Editing a nanobody against ribosomal protein L25

The target is 50S ribosomal protein L25 from Buchnera aphidicola.

Target sequence: MFVIHAEKRLQCGTNYSKRLRRVKNRIPIIVYGFKKSHICLSLDHDTIFNIYKKPKFHSNTITLVVSNEKYLVFLKSIQMHSFKLKILHIDFLYKP

Starting nanobody, numbered sequentially like the target: EVQLVESGGGLVQAGGSLRLSCVASGITISGRLMAWYRQPPGNERDWVATILGGSTDYADSVKGRFTVSRDNAKNTLYLQMNSLEPEDTATYYCWDFGSRIWGQGTLVTVSS

Predicted starting complex, target first:
Amino acid sequence: MFVIHAEKRLQCGTNYSKRLRRVKNRIPIIVYGFKKSHICLSLDHDTIFNIYKKPKFHSNTITLVVSNEKYLVFLKSIQMHSFKLKILHIDFLYKP
Amino acid sequence: EVQLVESGGGLVQAGGSLRLSCVASGITISGRLMAWYRQPPGNERDWVATILGGSTDYADSVKGRFTVSRDNAKNTLYLQMNSLEPEDTATYYCWDFGSRIWGQGTLVTVSS
């Protein structure tokens, strides 16, 4: 089981996401599904770049810790840069 | 239905070389994020190498000895393994991050 610390994002838009990656080296993520409101978060790129290589990250429940709250999620998709080994965006699904 | 079929494993002496192949069907491997993993006897699967387009990354333990590549025309991912060591003994697996499909694996045994 993976525990990953995330931060809430002030904005979910494309321009903010580009600045987040460039300036703060963070990956924008979104959590949605199961009739719950979506949330926009961010993760540290280097932390995820080490974890995404582990097989269990792709199949197991992931715990996102945001301040004092925990969200149980599954990995839905990873968007990679078209020609660099760099993670651009991650989608998670809420666990029911 | 995505399938990945690994081959090329076998018994080799330390210092030797092998080239593993992973033939894909149900997907076109060109430009996809793919990887090689290995599972030593009695252990969990460990990451070996990742390829995306022309970019590659390697585990420290294999860097400089292993090379991942692909042949888009044959829809095949390769792992060239040189200067093999007994610690490289494992079942090697091909992985596609998009479809989350493993191959069946190919056994590599490196004798001292």

All structures and binding effects here come from computation rather than measurement.

The first design makes Leu33Val in CDR1 and Phe97Tyr in CDR3. Leu33 rests against target Met80, and Phe97 against target Tyr52 and His58. The pair is predicted to be strongly deleterious, and no reliable complex emerges. Either the shorter valine or the added hydroxyl could disturb the packing.

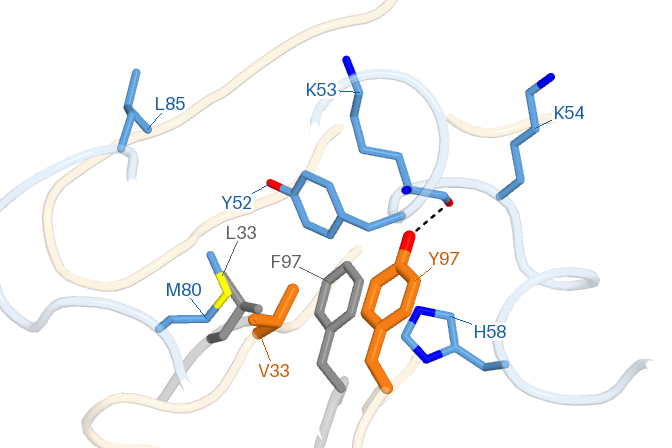
Leu33Val and Phe97Tyr near target Tyr52, His58 and Met80, with old side chains gray, new ones orange and target residues blue. Only one of the repeated predictions is pictured each time, with dashes for its possible hydrogen bonds; a bond that most other predictions lack is treated as absent in the text.

Again from the starting sequence, Leu52Thr changes a CDR2 residue touching target Met80 and Leu85, while Gly98Lys changes a CDR3 residue with no lasting contact. Predicted affinity is higher, and this design becomes the parent for further edits. Thr52 keeps Met80 and hydrogen-bonds to the backbone of target Ser82, as binder Gly53 and Gly54 now do too. Lys98 makes no steady contact, so a better-seated CDR2 is the likelier explanation, though neither edit is tested alone.

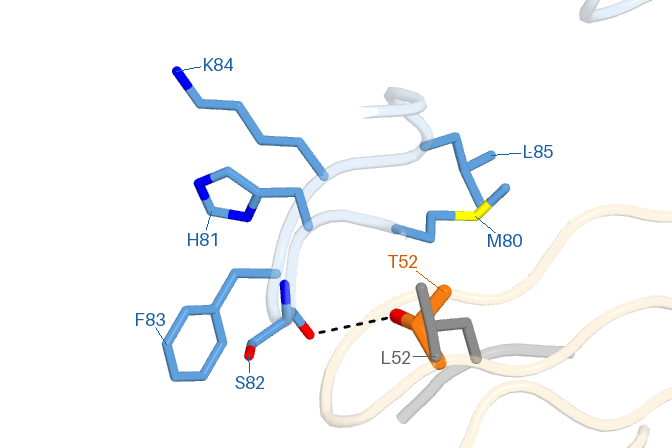
Leu52Thr beside target residues Met80 through Leu85.

Thr52Asn alters that threonine, and comes with Arg100Gln in CDR3. Arg100 lies along target Leu75 and Lys76 and hydrogen-bonds to their backbones and that of His58. The design ranks far lower, with no dependable binding arrangement. Glutamine lacks arginine's reach and charge, which may matter, but Asn52 could also contribute.

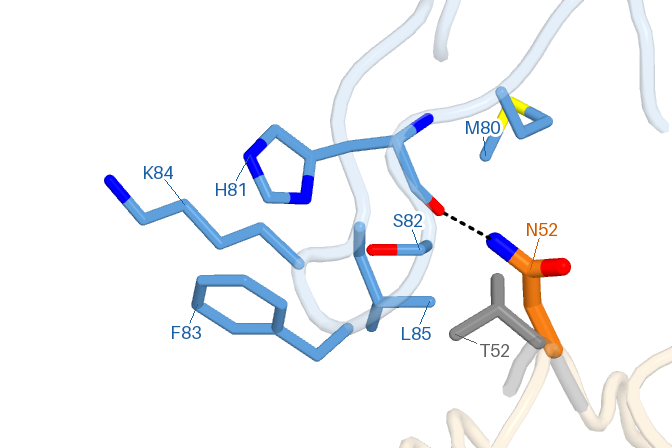
Thr52Asn with target Met80, Ser82 and their neighbors.

Leu33Phe, on its own, enlarges the binder side chain that meets target Met80. It is predicted to be beneficial and joins the parent. Phe33 keeps Met80 and also reaches target Tyr52, so the ring probably fills this hydrophobic patch more fully. The gain comes even though binder Thr52 loses its hold on Met80 and Ser82.

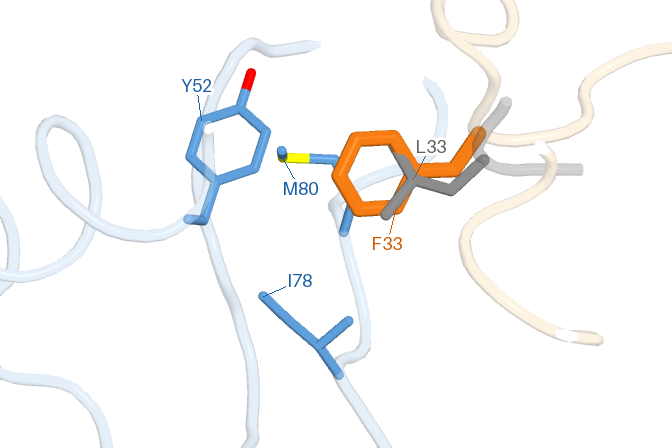
Leu33Phe next to target Tyr52, Ile78 and Met80.

The next design combines Thr50Ser and Arg100Asn. Thr50, in CDR2, hydrogen-bonds to target Tyr52, and Arg100 in this parent bonds to the backbone of target His58 and Leu75. The predicted loss is large, and the nanobody cannot be placed with confidence. Serine retains a hydroxyl, so suspicion falls more on the short, neutral asparagine.

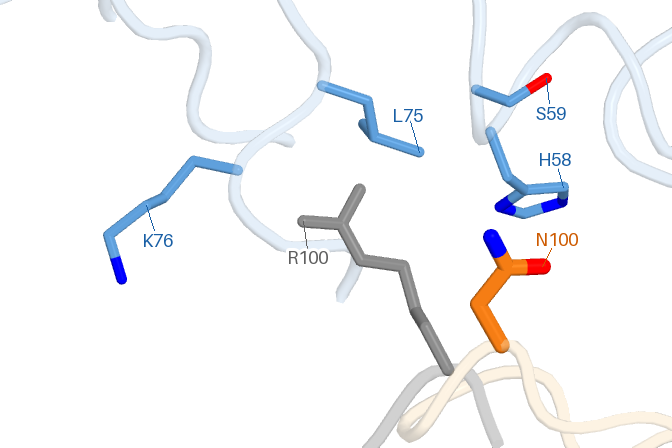
Arg100Asn near target His58, Leu75 and Lys76.

Arg100Lys changes the same position, alongside Ser55Gln in CDR2, where serine touches target Leu85 and bonds to the backbone of Phe83. Together they are predicted to be neutral, and the parent stays. Lys100 preserves the bonds to His58 and Leu75, suggesting that a long, positive side chain is what these backbone oxygens need. Gln55 trades its hydrogen bond for contact with target Lys84.

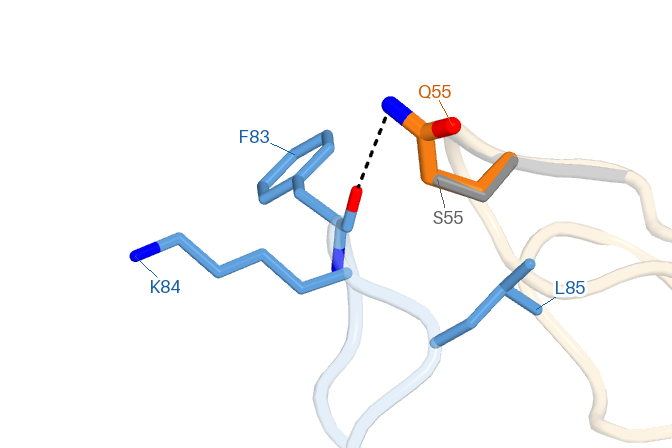
Ser55Gln beside target Phe83, Lys84 and Leu85.

Thr52Ile and Thr56Gly edit two lightly engaged CDR2 residues: Thr52 now only grazes the target from Met80 to Leu85, and Thr56 brushes Leu85. This design is a poorer predicted binder. Ile52 settles against Met80 and Leu85, but binder Gly53 loses its backbone bond to target Ser82. Either edit may shift the loop enough to outweigh the added packing.

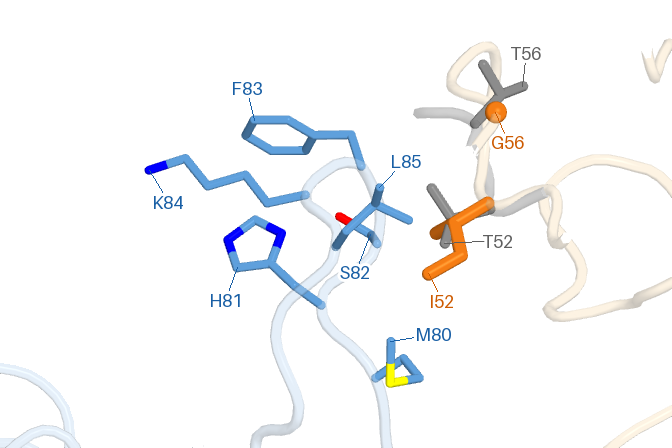
Thr52Ile and Thr56Gly along target Met80 through Leu85.

Phe33Ser replaces the ring lying against target Tyr52 and Met80, while Thr56Asn changes the residue skimming Leu85. Predicted affinity is much lower. Ser33 reaches only Met80, and Asn56 remains peripheral. Binder Ser55 and Arg100 pick up backbone bonds, but these apparently cannot make up for an underfilled hydrophobic patch.

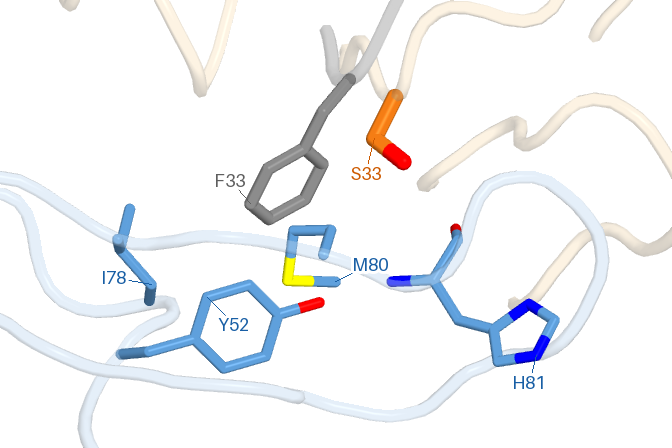
Phe33Ser near target Tyr52, Ile78, Met80 and His81.

Another design pairs Ser55Tyr with Asp57Glu. Ser55 bonds to the backbone of target Phe83, Asp57 in CDR2 forms a salt bridge with target Lys53, and both touch Leu85. The result is a predicted loss. Glu57 keeps the bridge and adds target Phe49, while Tyr55 lies against Lys84 and Leu85 without the hydrogen bond. Gln55 gave up that bond in a neutral design, so the contacts do not readily explain the drop.

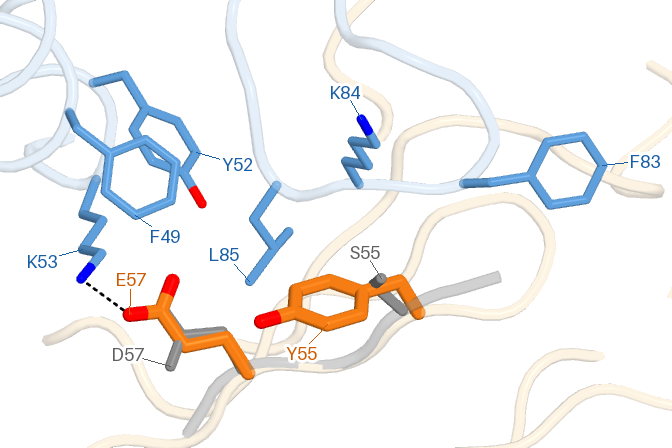
Ser55Tyr and Asp57Glu with target Phe49, Lys53, Lys84 and Leu85.

Phe33Tyr adds a hydroxyl to the ring against target Tyr52 and Met80, and Arg100Asp reverses the charge facing the backbone of target His58 and Leu75. The combination is predicted to be highly deleterious and yields no credible complex. Aspartate cannot ordinarily donate hydrogen bonds to backbone oxygens, a plausible cause that leaves the effect of Tyr33 unknown.

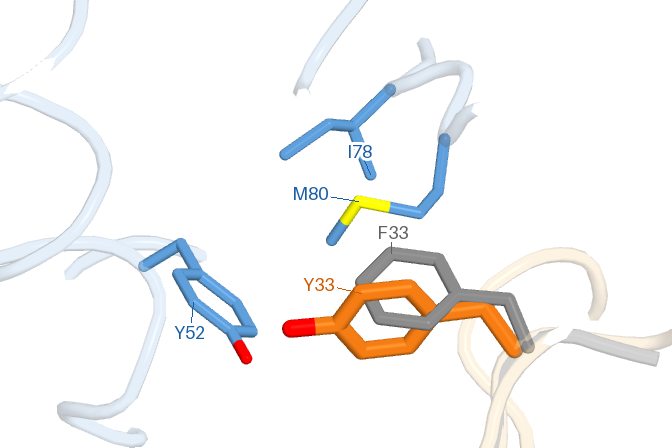
Phe33Tyr laid onto the parent's pose, near target Tyr52, Ile78 and Met80.

Thr56Leu enlarges the residue at the edge of target Leu85, and Phe97Leu replaces the ring against target Tyr52 and His58. This design ranks well below the parent. Leu56 still hardly engages, Leu97 touches target Ile78 and Met80 instead, and binder Thr50 loses its bond to target Tyr52. Phenylalanine's flat ring probably suits its aromatic neighbors better.

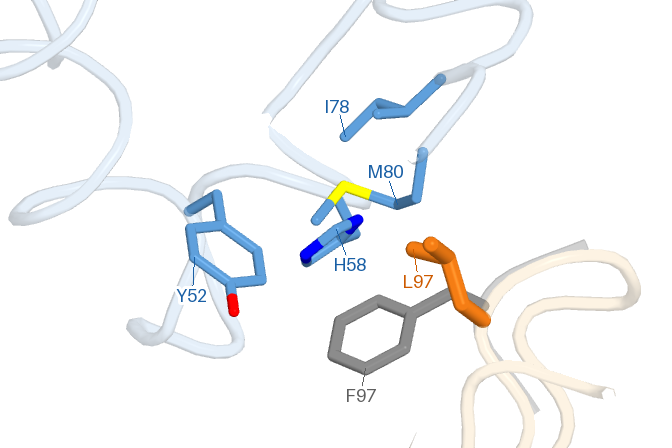
Phe97Leu among target Tyr52, His58, Ile78 and Met80.

Ser55Lys and Asp57Ile replace the serine bonded to target Phe83 and the aspartate paired with target Lys53. A large predicted loss follows. Both new residues touch target Leu85, and Ile57 adds Phe49, but the salt bridge and hydrogen bond disappear, as does binder Arg100's bond to target His58. Removing an acid and adding a base likely fits poorly with this lysine-rich surface.

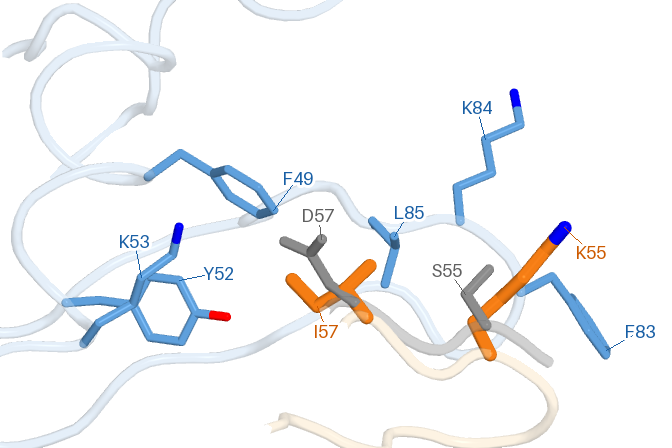
Ser55Lys and Asp57Ile near target Phe49, Lys53, Phe83 and Leu85.

Thr52Tyr alone puts a large ring where the binder's threonine skims target Met80 through Leu85. It is a far poorer predicted binder, with no trustworthy pose. Perhaps CDR2, as it stands in this parent, cannot accommodate the ring.

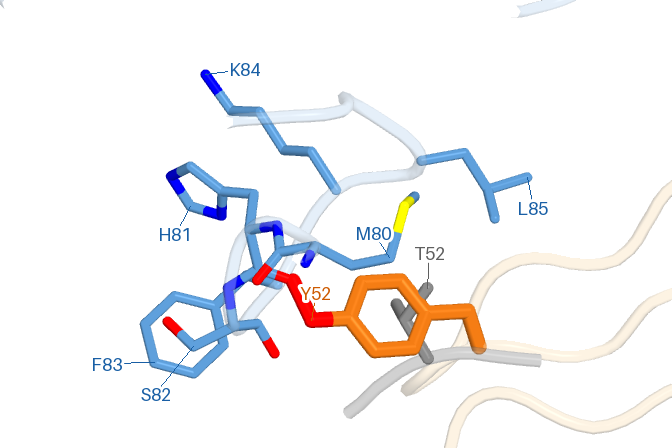
Thr52Tyr beside the target stretch from Met80 to Leu85.

Phe33Leu restores the original residue at the target's Tyr52 and Met80 patch, while Thr50Val removes the hydroxyl bonded to that tyrosine. Predicted affinity falls steeply. Leu33 touches only Met80, and Val50 leans on target Lys53. Both links to target Tyr52 are gone, which agrees with the earlier preference for Phe33, although Val50's share is uncertain.

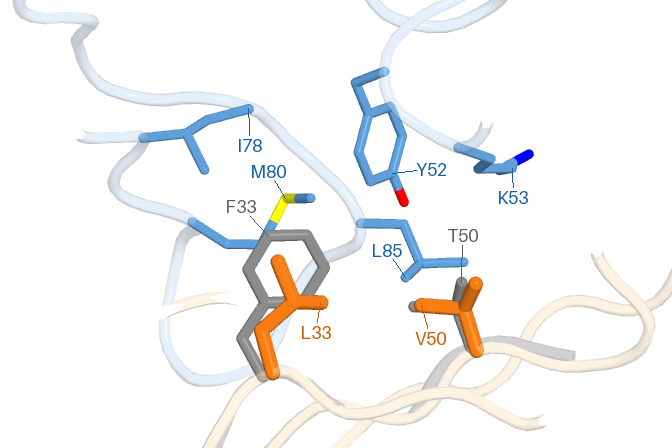
Phe33Leu and Thr50Val around target Tyr52, Lys53 and Met80.

Thr52Tyr returns, now with Gly53His. Binder Thr52 has only glancing contacts, and Gly53 makes a backbone-to-backbone bond with target Ser82. The pair is predicted to be beneficial and becomes the parent. Binder Tyr52 spreads across target Met80, His81, Phe83, Lys84 and Leu85 and bonds to the His81 backbone. His53 bonds to the Ser82 backbone and rests against Phe83. Binder Phe33 and Thr50 gain contact with Leu85, while Ser55 loses its bond to Phe83. Since the tyrosine alone ranks far lower, histidine makes the difference, perhaps by holding CDR2 in a shape that seats the ring.

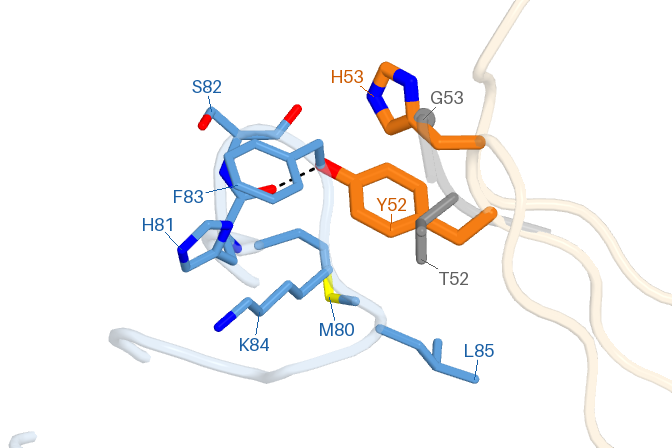
Thr52Tyr and Gly53His against target Met80, His81, Ser82, Phe83, Lys84 and Leu85.

Tyr52Leu swaps that broadly engaged binder ring for the starting residue, leaving His53 in place. The design ranks lower. Leucine touches only target Met80 and Leu85 and cannot make the His81 bond, and binder Phe33 loses Leu85. With His53 present, tyrosine's breadth and hydroxyl seem to be worth having.

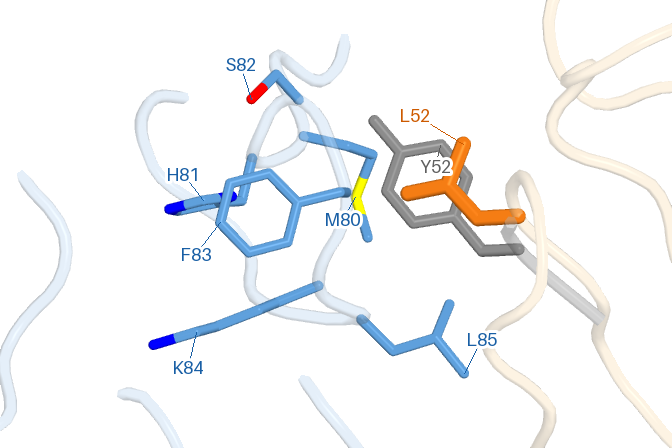
Tyr52Leu alongside target Met80, His81 and Leu85.

Ser99Ala changes a CDR3 residue with no persistent target contact. Predicted affinity is essentially unchanged, and the parent keeps its serine. Alanine makes no steady contact either, as fits a position outside the interface.

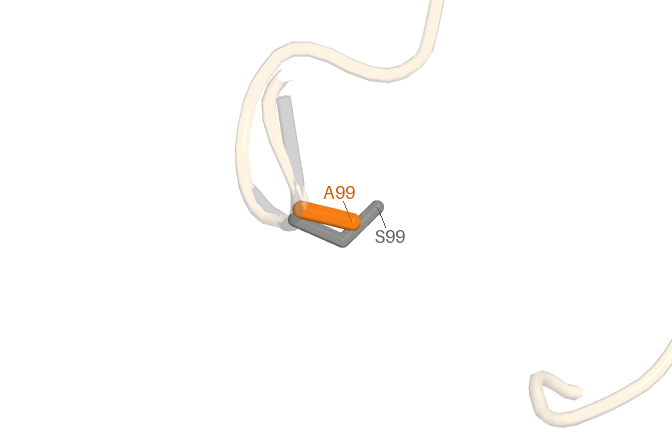
Ser99Ala, with no target residue close enough to draw.

The best design overall carries Leu33Phe, Leu52Tyr, Gly53His and Gly98Lys. It ranks far above the starting nanobody, and its interface is predicted with confidence.

Final sequence: EVQLVESGGGLVQAGGSLRLSCVASGITISGRFMAWYRQPPGNERDWVATIYHGSTDYADSVKGRFTVSRDNAKNTLYLQMNSLEPEDTATYYCWDFKSRIWGQGTLVTVSS

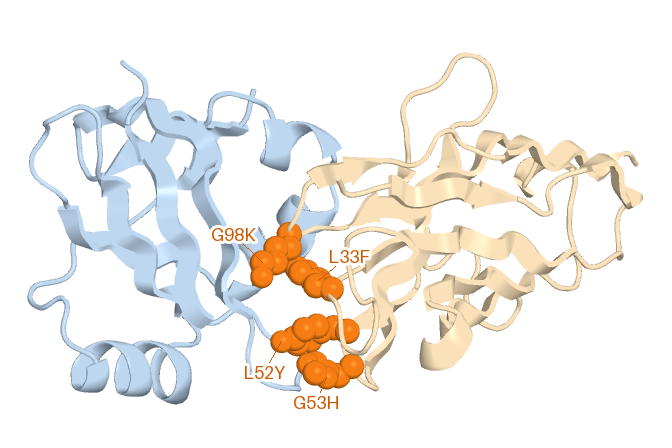
The final complex, with the target pale blue, the binder pale orange and side chains that differ from the start as orange spheres.

The predictions favor aromatic cover for the target's Tyr52, His58, Met80 and Leu85, with phenylalanine at binder positions 33 and 97. For the target loop from His81 to Leu85, they favor binder Tyr52 together with His53, combining ring packing with hydrogen bonds to the backbone.

The favored polar anchors are a long, positive side chain at binder position 100 for the backbone around target His58 and Leu75, aspartate at 57 for target Lys53, and threonine at 50 for target Tyr52. Support for these, and for Phe97, comes from paired edits and is less direct. Binder Tyr37, Glu44, Trp47, Trp95 and Trp102 also hold the target from Lys53 to His58 in the model, but are never varied.

The predictions argue against smaller residues at binder position 33, neutral or acidic ones at 100, losing the acid at 57, and tyrosine at 52 while 53 is still glycine. Extra hydrophobic contact is not expected to help when it comes at the cost of these anchors.